Designing a minibinder for a cyanobacterial DOMON-like protein

The target is a DOMON-like domain-containing protein from Cyanophyceae.

Target sequence: MRPFAALPENISLSISGRVTLEETWLTIAYSLSGDWEQAVILPSRSQPSRSQPSRSKRELEGARRDRLWEQTCFEFFLAWGSKPTIHTPYWEFNLSPSGDWNVFSLESYRQGPKEEAAISHLPLEVERKSKSFRLNLHRTDVSSLVSANQPLWLGVSAVVLLETGRQTFWAIAHPAPEPDFHHPGSFVLAL

Starting binder: MKFEDGNYVAFIRKKDGTELTIFDVIEVSEDGKYYVVETEDEIVEVPLEDIAEVIFKKAKEIN

Backbone model:
Amino acid sequence: MRPFAALPENISLSISGRVTLEETWLTIAYSLSGDWEQAVILPSRSQPSRSQPSRSKRELEGARRDRLWEQTCFEFFLAWGSKPTIHTPYWEFNLSPSGDWNVFSLESYRQGPKEEAAISHLPLEVERKSKSFRLNLHRTDVSSLVSANQPLWLGVSAVVLLETGRQTFWAIAHPAPEPDFHHPGSFVLAL
Amino acid sequence: MKFEDGNYVAFIRKKDGTELTIFDVIEVSEDGKYYVVETEDEIVEVPLEDIAEVIFKKAKEIN
Repeated sequence: MRPFAALPENISLSISGRVTLEETWLTIAYSLSGDWEQAVILPSRSQPSRSQPSRSKRELEGARRDRLWEQTCFEFFLAWGSKPTIHTPYWEFNLSPSGDWNVFSLESYRQGPKEEAAISHLPLEVERKSKSFRLNLHRTDVSSLVSANQPLWLGVSAVVLLETGRQTFWAIAHPAPEPDFHHPGSFVLAL
Repeated sequence: MKFEDGNYVAFIRKKDGTELTIFDVIEVSEDGKYYVVETEDEIVEVPLEDIAEVIFKKAKEIN
């Protein structure tokens, strides 16, 4: 993934990831590497796991929460059918390192956001290593949102809050002159 | 094979219809029975017998 603007020269960060689609079962992983531990602010867990608080890999207990993008937040956008346009309905998924999440349905480009009632839980897991931070969305059935016989289009992005208080905006593609994750030109993964 | 600028996306289609997409690929290789995809953050191993197709594209060429 690419930051929209150059990072400070004293900060080395990269974001990579993967998507797996098996019929309507979606898995996504994000990996943040480099100076992440010193330079990135991650949201605190509201309810840490009691059984394994010190392990490097942890399943998260989280709730639906609004405004997750005001902190470090991993995101993806989902559409199906023809190549997305400003008229195409889509979903926005917000995945917090805290384990909190949300899913919005949108009627068209930035229009009519509603919490998606068909999604009641997202199974999130984090893994902390000395050189990387990973957030995993475990297998999630999106059959309530998409048609299995239609192409899927994903836009993949992240908001990363630096220790300096600066927000950085990451995506696979930046089609606009400003950071704009909702832009249909950012939905570049055809599955 | 090595990818110098870290801008490449791997599209792997499996024989069972599973689709795997990996961002920011820096190197690929074969190791025994596995196709090996390396990013800055991880190594992903895919059994060679499971693979139907592999495509690499730069992120800007996906549009």

All structures and binding effects here are computed, and would take experiments to confirm.

What happens when the binder changes T to S at position 18 and T to V at position 21?

Prediction: The mutant far outperforms the start in silico and becomes the working design. Binder V21 keeps threonine's strand-to-strand backbone hydrogen bond with target V19, and now rests against target L191 as well as L189. Replacing a hydroxyl with a methyl plausibly suits these leucines, but binder S18 also settles against target E22, so the credit cannot be divided.

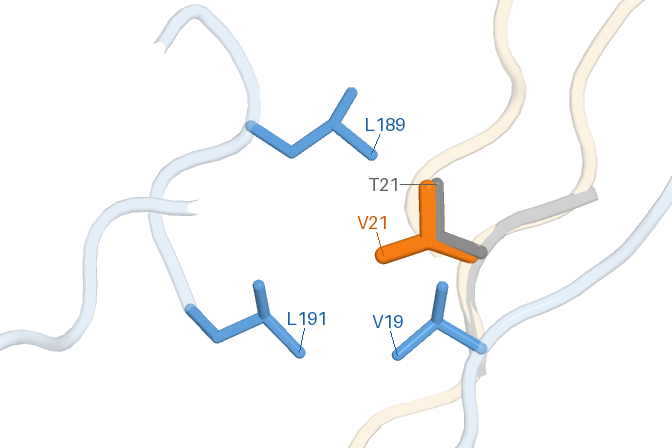
T to V at position 21 (old side chain gray, new orange), with target V19, L189 and L191 (blue). Only one of the repeated predictions is pictured each time, with dashes for its possible hydrogen bonds; the text counts only contacts that most of the models share.

What about E to W at position 42 with A to I at position 59?

Prediction: The pair is expected to hurt badly, and no reliable binding arrangement emerges. Tryptophan cannot replace binder E42's salt bridges to target R18 and R134, and isoleucine may crowd target I172, where the alanine sits.

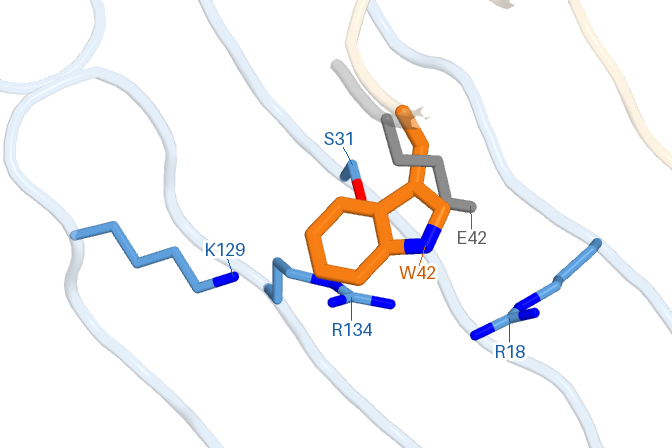
E to W at position 42, with target R18, S31, K129 and R134.

How does V to E at position 21 fare?

Prediction: It comes out far behind. The binder docks differently, with its glutamate against target H138 and hydrogen bonded to the R139 backbone. The leucines at the original site probably tolerate a charge poorly.

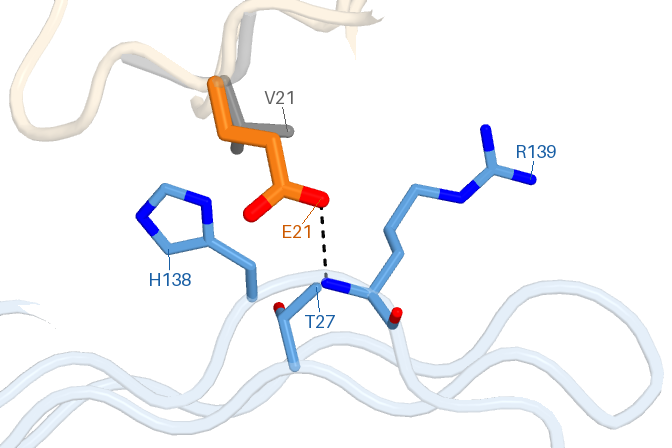
V to E at position 21, with target T27, H138 and R139.

What does G to K at position 6 do?

Prediction: It is expected to enhance affinity greatly, and joins the working design. The binder's loop glycine has no lasting target contact, and the lysine only grazes target R2 and S14, so the contacts do not explain the gain.

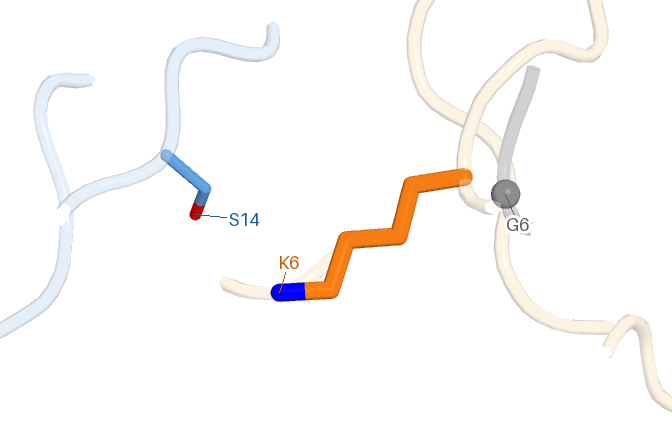
G to K at position 6, with target S14.

What follows from F to W at position 23 and D to W at position 24?

Prediction: The mutant underperforms severely in silico, with no convincing placement. Binder F23 nestles among target M1, S16, G17, V156 and I172, while binder D24 hydrogen bonds to the target M1 backbone. Two tryptophans may overfill this space and sacrifice that bond.

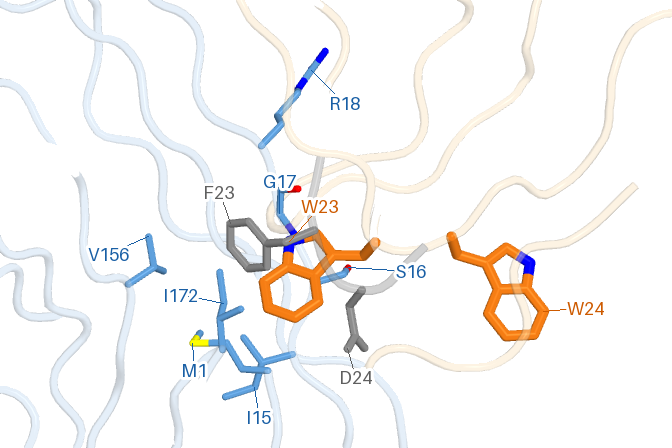
Tryptophan substitutions at positions 23 and 24, with target M1, S16, V156 and I172.

And V to E at position 21 with F to V at position 23?

Prediction: This falls far behind and cannot be placed reliably. It likely spoils both hydrophobic contacts, bringing charge to target L189 and L191 and withdrawing a ring from target V156 and I172.

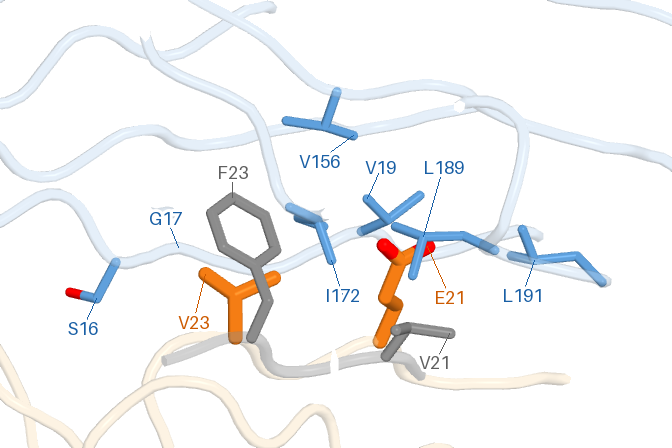
V to E at position 21 and F to V at position 23, with target V156, I172, L189 and L191.

How about F to M at position 23 with E to L at position 40?

Prediction: These are expected to reduce affinity sharply. Binder M23 keeps the backbone bond to target G17 and still reaches V156 and I172, but loses target M1 and S16. Binder L40 only brushes target S33, which the glutamate lies against. A flexible chain may fill the site less well than a ring, though either substitution could be responsible.

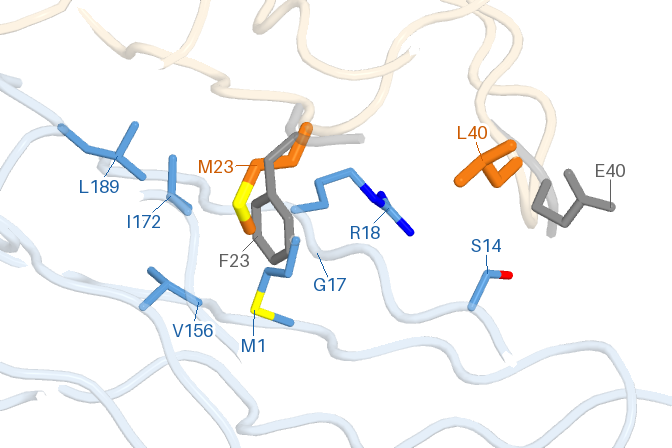
F to M at position 23 and E to L at position 40, with target S14, G17, V156 and I172.

What is the effect of D to E at position 24?

Prediction: It is expected to hurt greatly, leaving no dependable docking. Binder D24 fits against target I15 and S16 while bonding to the M1 backbone. Glutamate has the same charge, so its extra length probably upsets that fit.

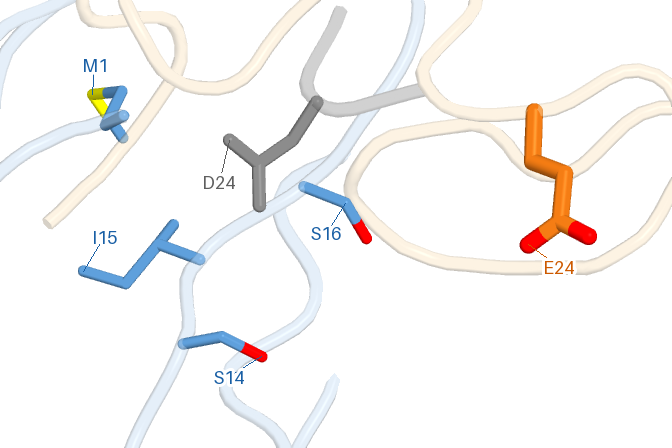
D to E at position 24, with target M1, S14, I15 and S16.

Where does V to E at position 21 with E to P at position 40 land?

Prediction: Far behind the working design, without a trustworthy complex. The glutamate, replacing a valine beside the target leucines, is already costly alone, so the effect of proline near target S33 is unclear.

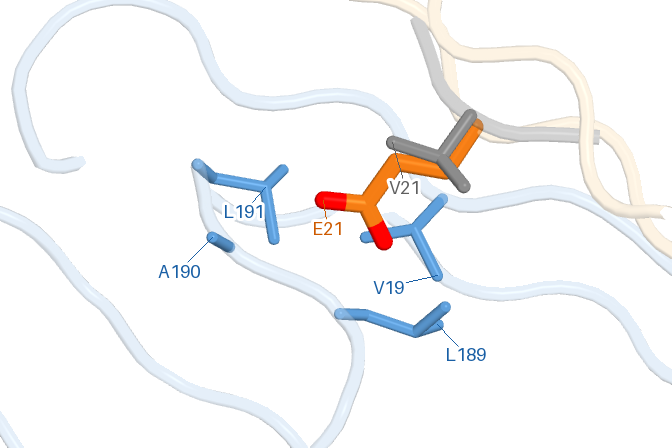
V to E at position 21, with target V19, L189, A190 and L191.

What comes of F to V at position 23 with E to R at position 27?

Prediction: The pair underperforms heavily in silico and finds no clear position. Binder E27 has no stable target partner, making the loss of the binder's F23 ring the likelier cause.

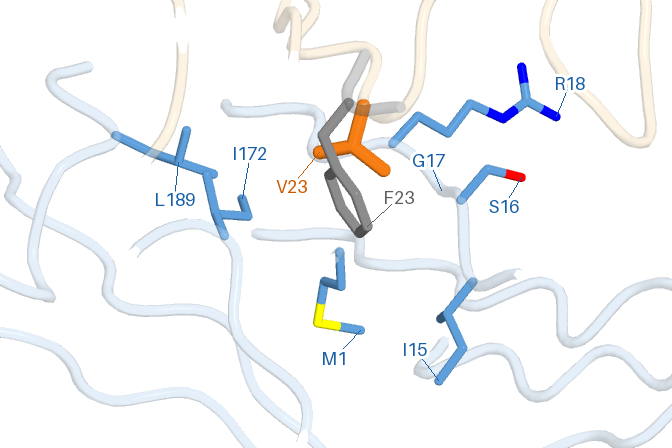
F to V at position 23, with target M1, S16, G17 and I172.

And F to A at position 23 alone?

Prediction: Affinity is expected to drop steeply, and the docking becomes uncertain. A methyl group presumably cannot reach target V156 and I172. This isolates the side chain's importance, since alanine could still offer the backbone bond to target G17.

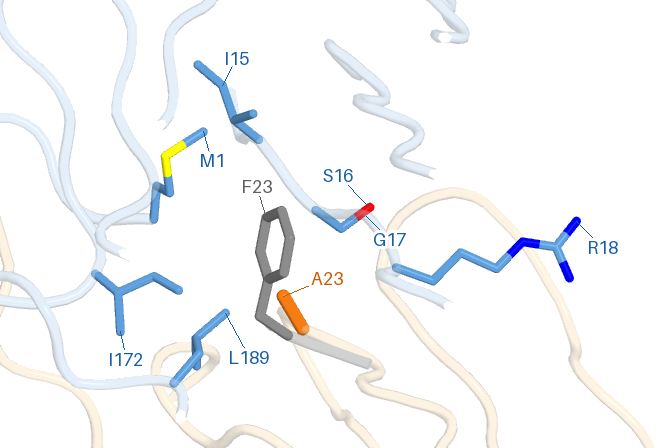
F to A at position 23, with target M1, S16, G17 and I172.

How do I to Q at position 22 and D to M at position 24 perform?

Prediction: They come out far behind. The binder sits differently, and neither new residue holds a target contact. Binder I22 only skims target G17 and R18, so losing the aspartate's bond to target M1 may matter more.

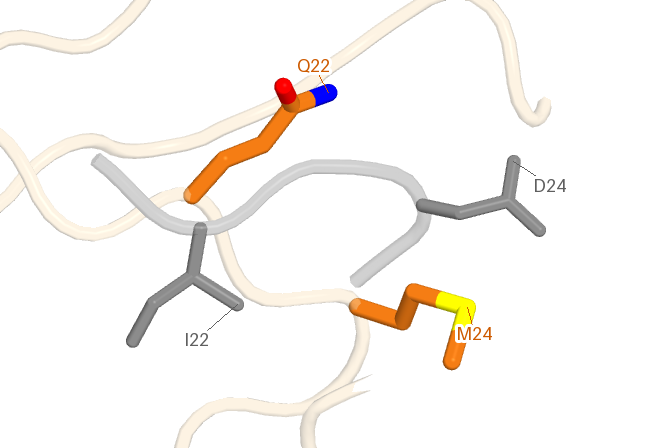
I to Q at position 22 and D to M at position 24.

What about F to H at position 11 with V to K at position 21?

Prediction: The combination is expected to hurt severely, with no credible binding mode. Binder F11 and V21 both lean on target L189, and more polar replacements probably suit it poorly. Positive charge at binder position 21 appears unwelcome too, though it is not tested alone.

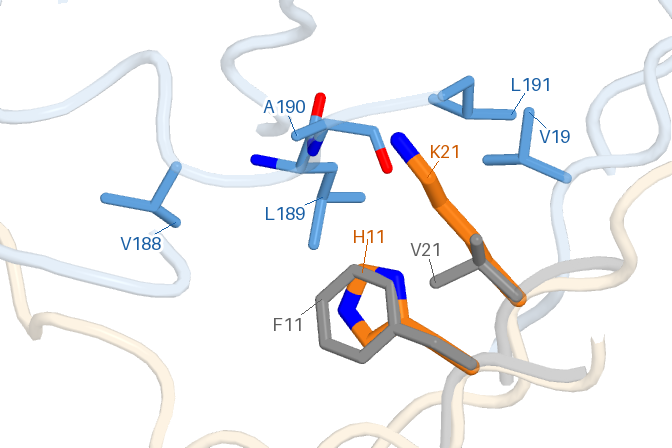
F to H at position 11 and V to K at position 21, with target V19, V188, L189 and L191.

What happens with D to Y at position 24 and E to G at position 42?

Prediction: The mutant underperforms by a wide margin in silico and docks another way. Neither replacement steadily engages the target. The lost hydrogen bond to target M1 and salt bridges to R18 and R134 could both contribute.

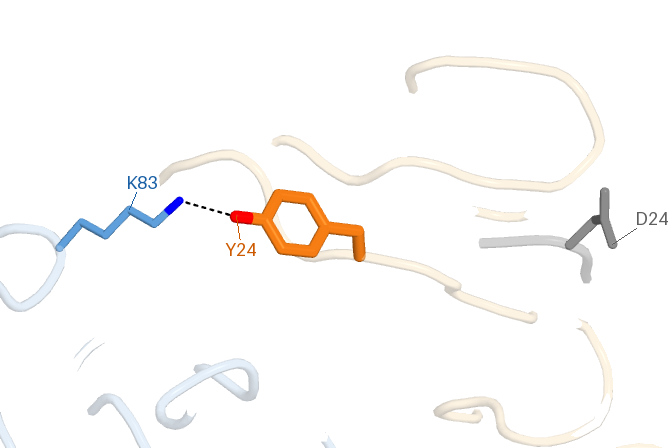
D to Y at position 24, with target K83.

How does Y to S at position 8 with K to M at position 57 fare?

Prediction: It comes out ahead and becomes the working design. Binder M57 meets target V188, a nonpolar contact the lysine lacks. Binder position 8 has no steady contact either way, but neighboring N7 gains hydrogen bonds to the target M1 and I172 backbones. Some contacts disappear, including binder A59 with target I172, and either substitution could account for the net gain.

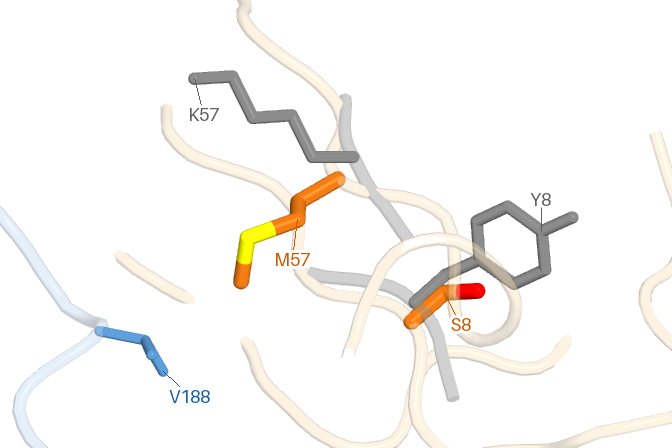
Y to S at position 8 and K to M at position 57, with target V188.

What do V to M at position 9 and I to F at position 22 do?

Prediction: They are expected to reduce affinity greatly. Binder V9 sits against target I172 and L189, whereas the methionine, in a shifted complex, only grazes target T20 and T27. Binder F22 hardly reaches the target's K57, and binder D5 loses its salt bridge to target R2. The new side chains may disturb how the strands meet.

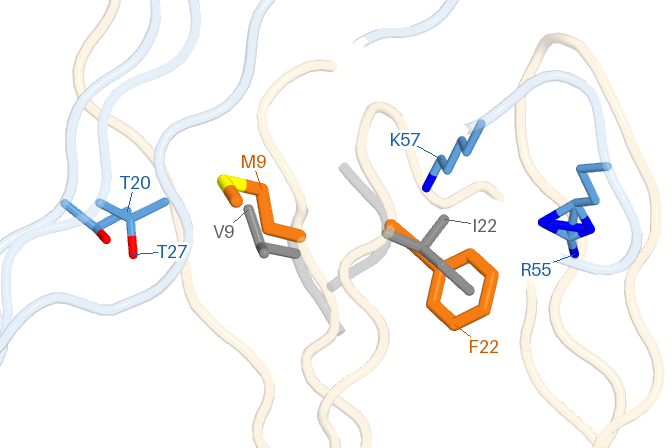
V to M at position 9 and I to F at position 22, with target T20, T27, R55 and K57.

And V to M at position 9 with I to W at position 22?

Prediction: This underperforms in silico, though less drastically. Binder M9 retains target I172 and L189, and binder W22 lies against target R18, but binder L20 loses R18 and binder F23 loses target Y30. Tryptophan fares better here than the smaller phenylalanine, so bulk alone cannot explain these results.

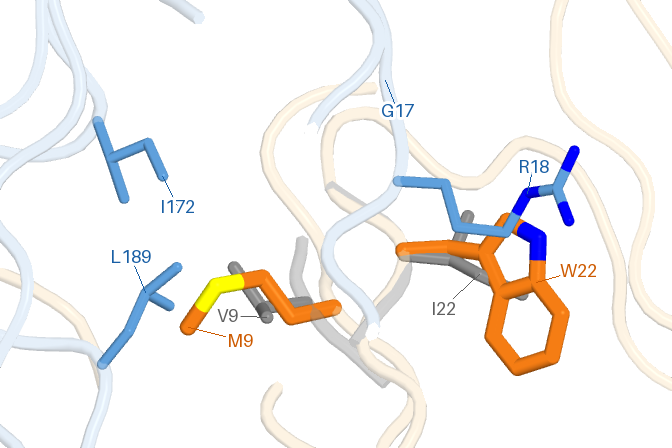
V to M at position 9 and I to W at position 22, with target G17, R18, I172 and L189.

The best design overall carries K6, S8, S18, V21 and M57, and comes out far ahead of the start in the prediction, with a confidently modelled interface.

Final binder: MKFEDKNSVAFIRKKDGSELVIFDVIEVSEDGKYYVVETEDEIVEVPLEDIAEVIFMKAKEIN

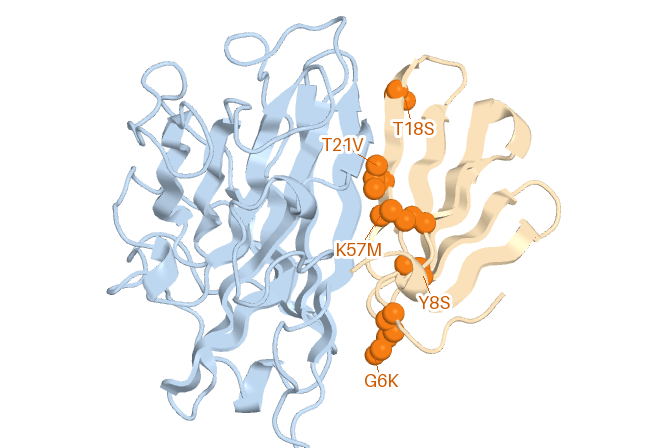
The final complex, with the target pale blue, the binder pale orange and substituted side chains as orange spheres.

The predictions favor a binder strand whose positions 19, 21 and 23 pair backbone to backbone with target L21, V19 and G17. They prefer a small nonpolar valine at binder position 21 against target L189 and L191, phenylalanine at 23 against target V156 and I172, and a short aspartate at 24 for the target M1 backbone. Lysine at binder position 6 is favored for reasons that remain unclear.

Less directly, paired substitutions support acidic binder E42 beside target R18 and R134, and nonpolar binder V9, F11 and M57 over target I172, L189 and V188. The predictions argue against putting charge on the leucine patch, replacing the binder's F23 with anything tried, or lengthening its D24 by even one carbon.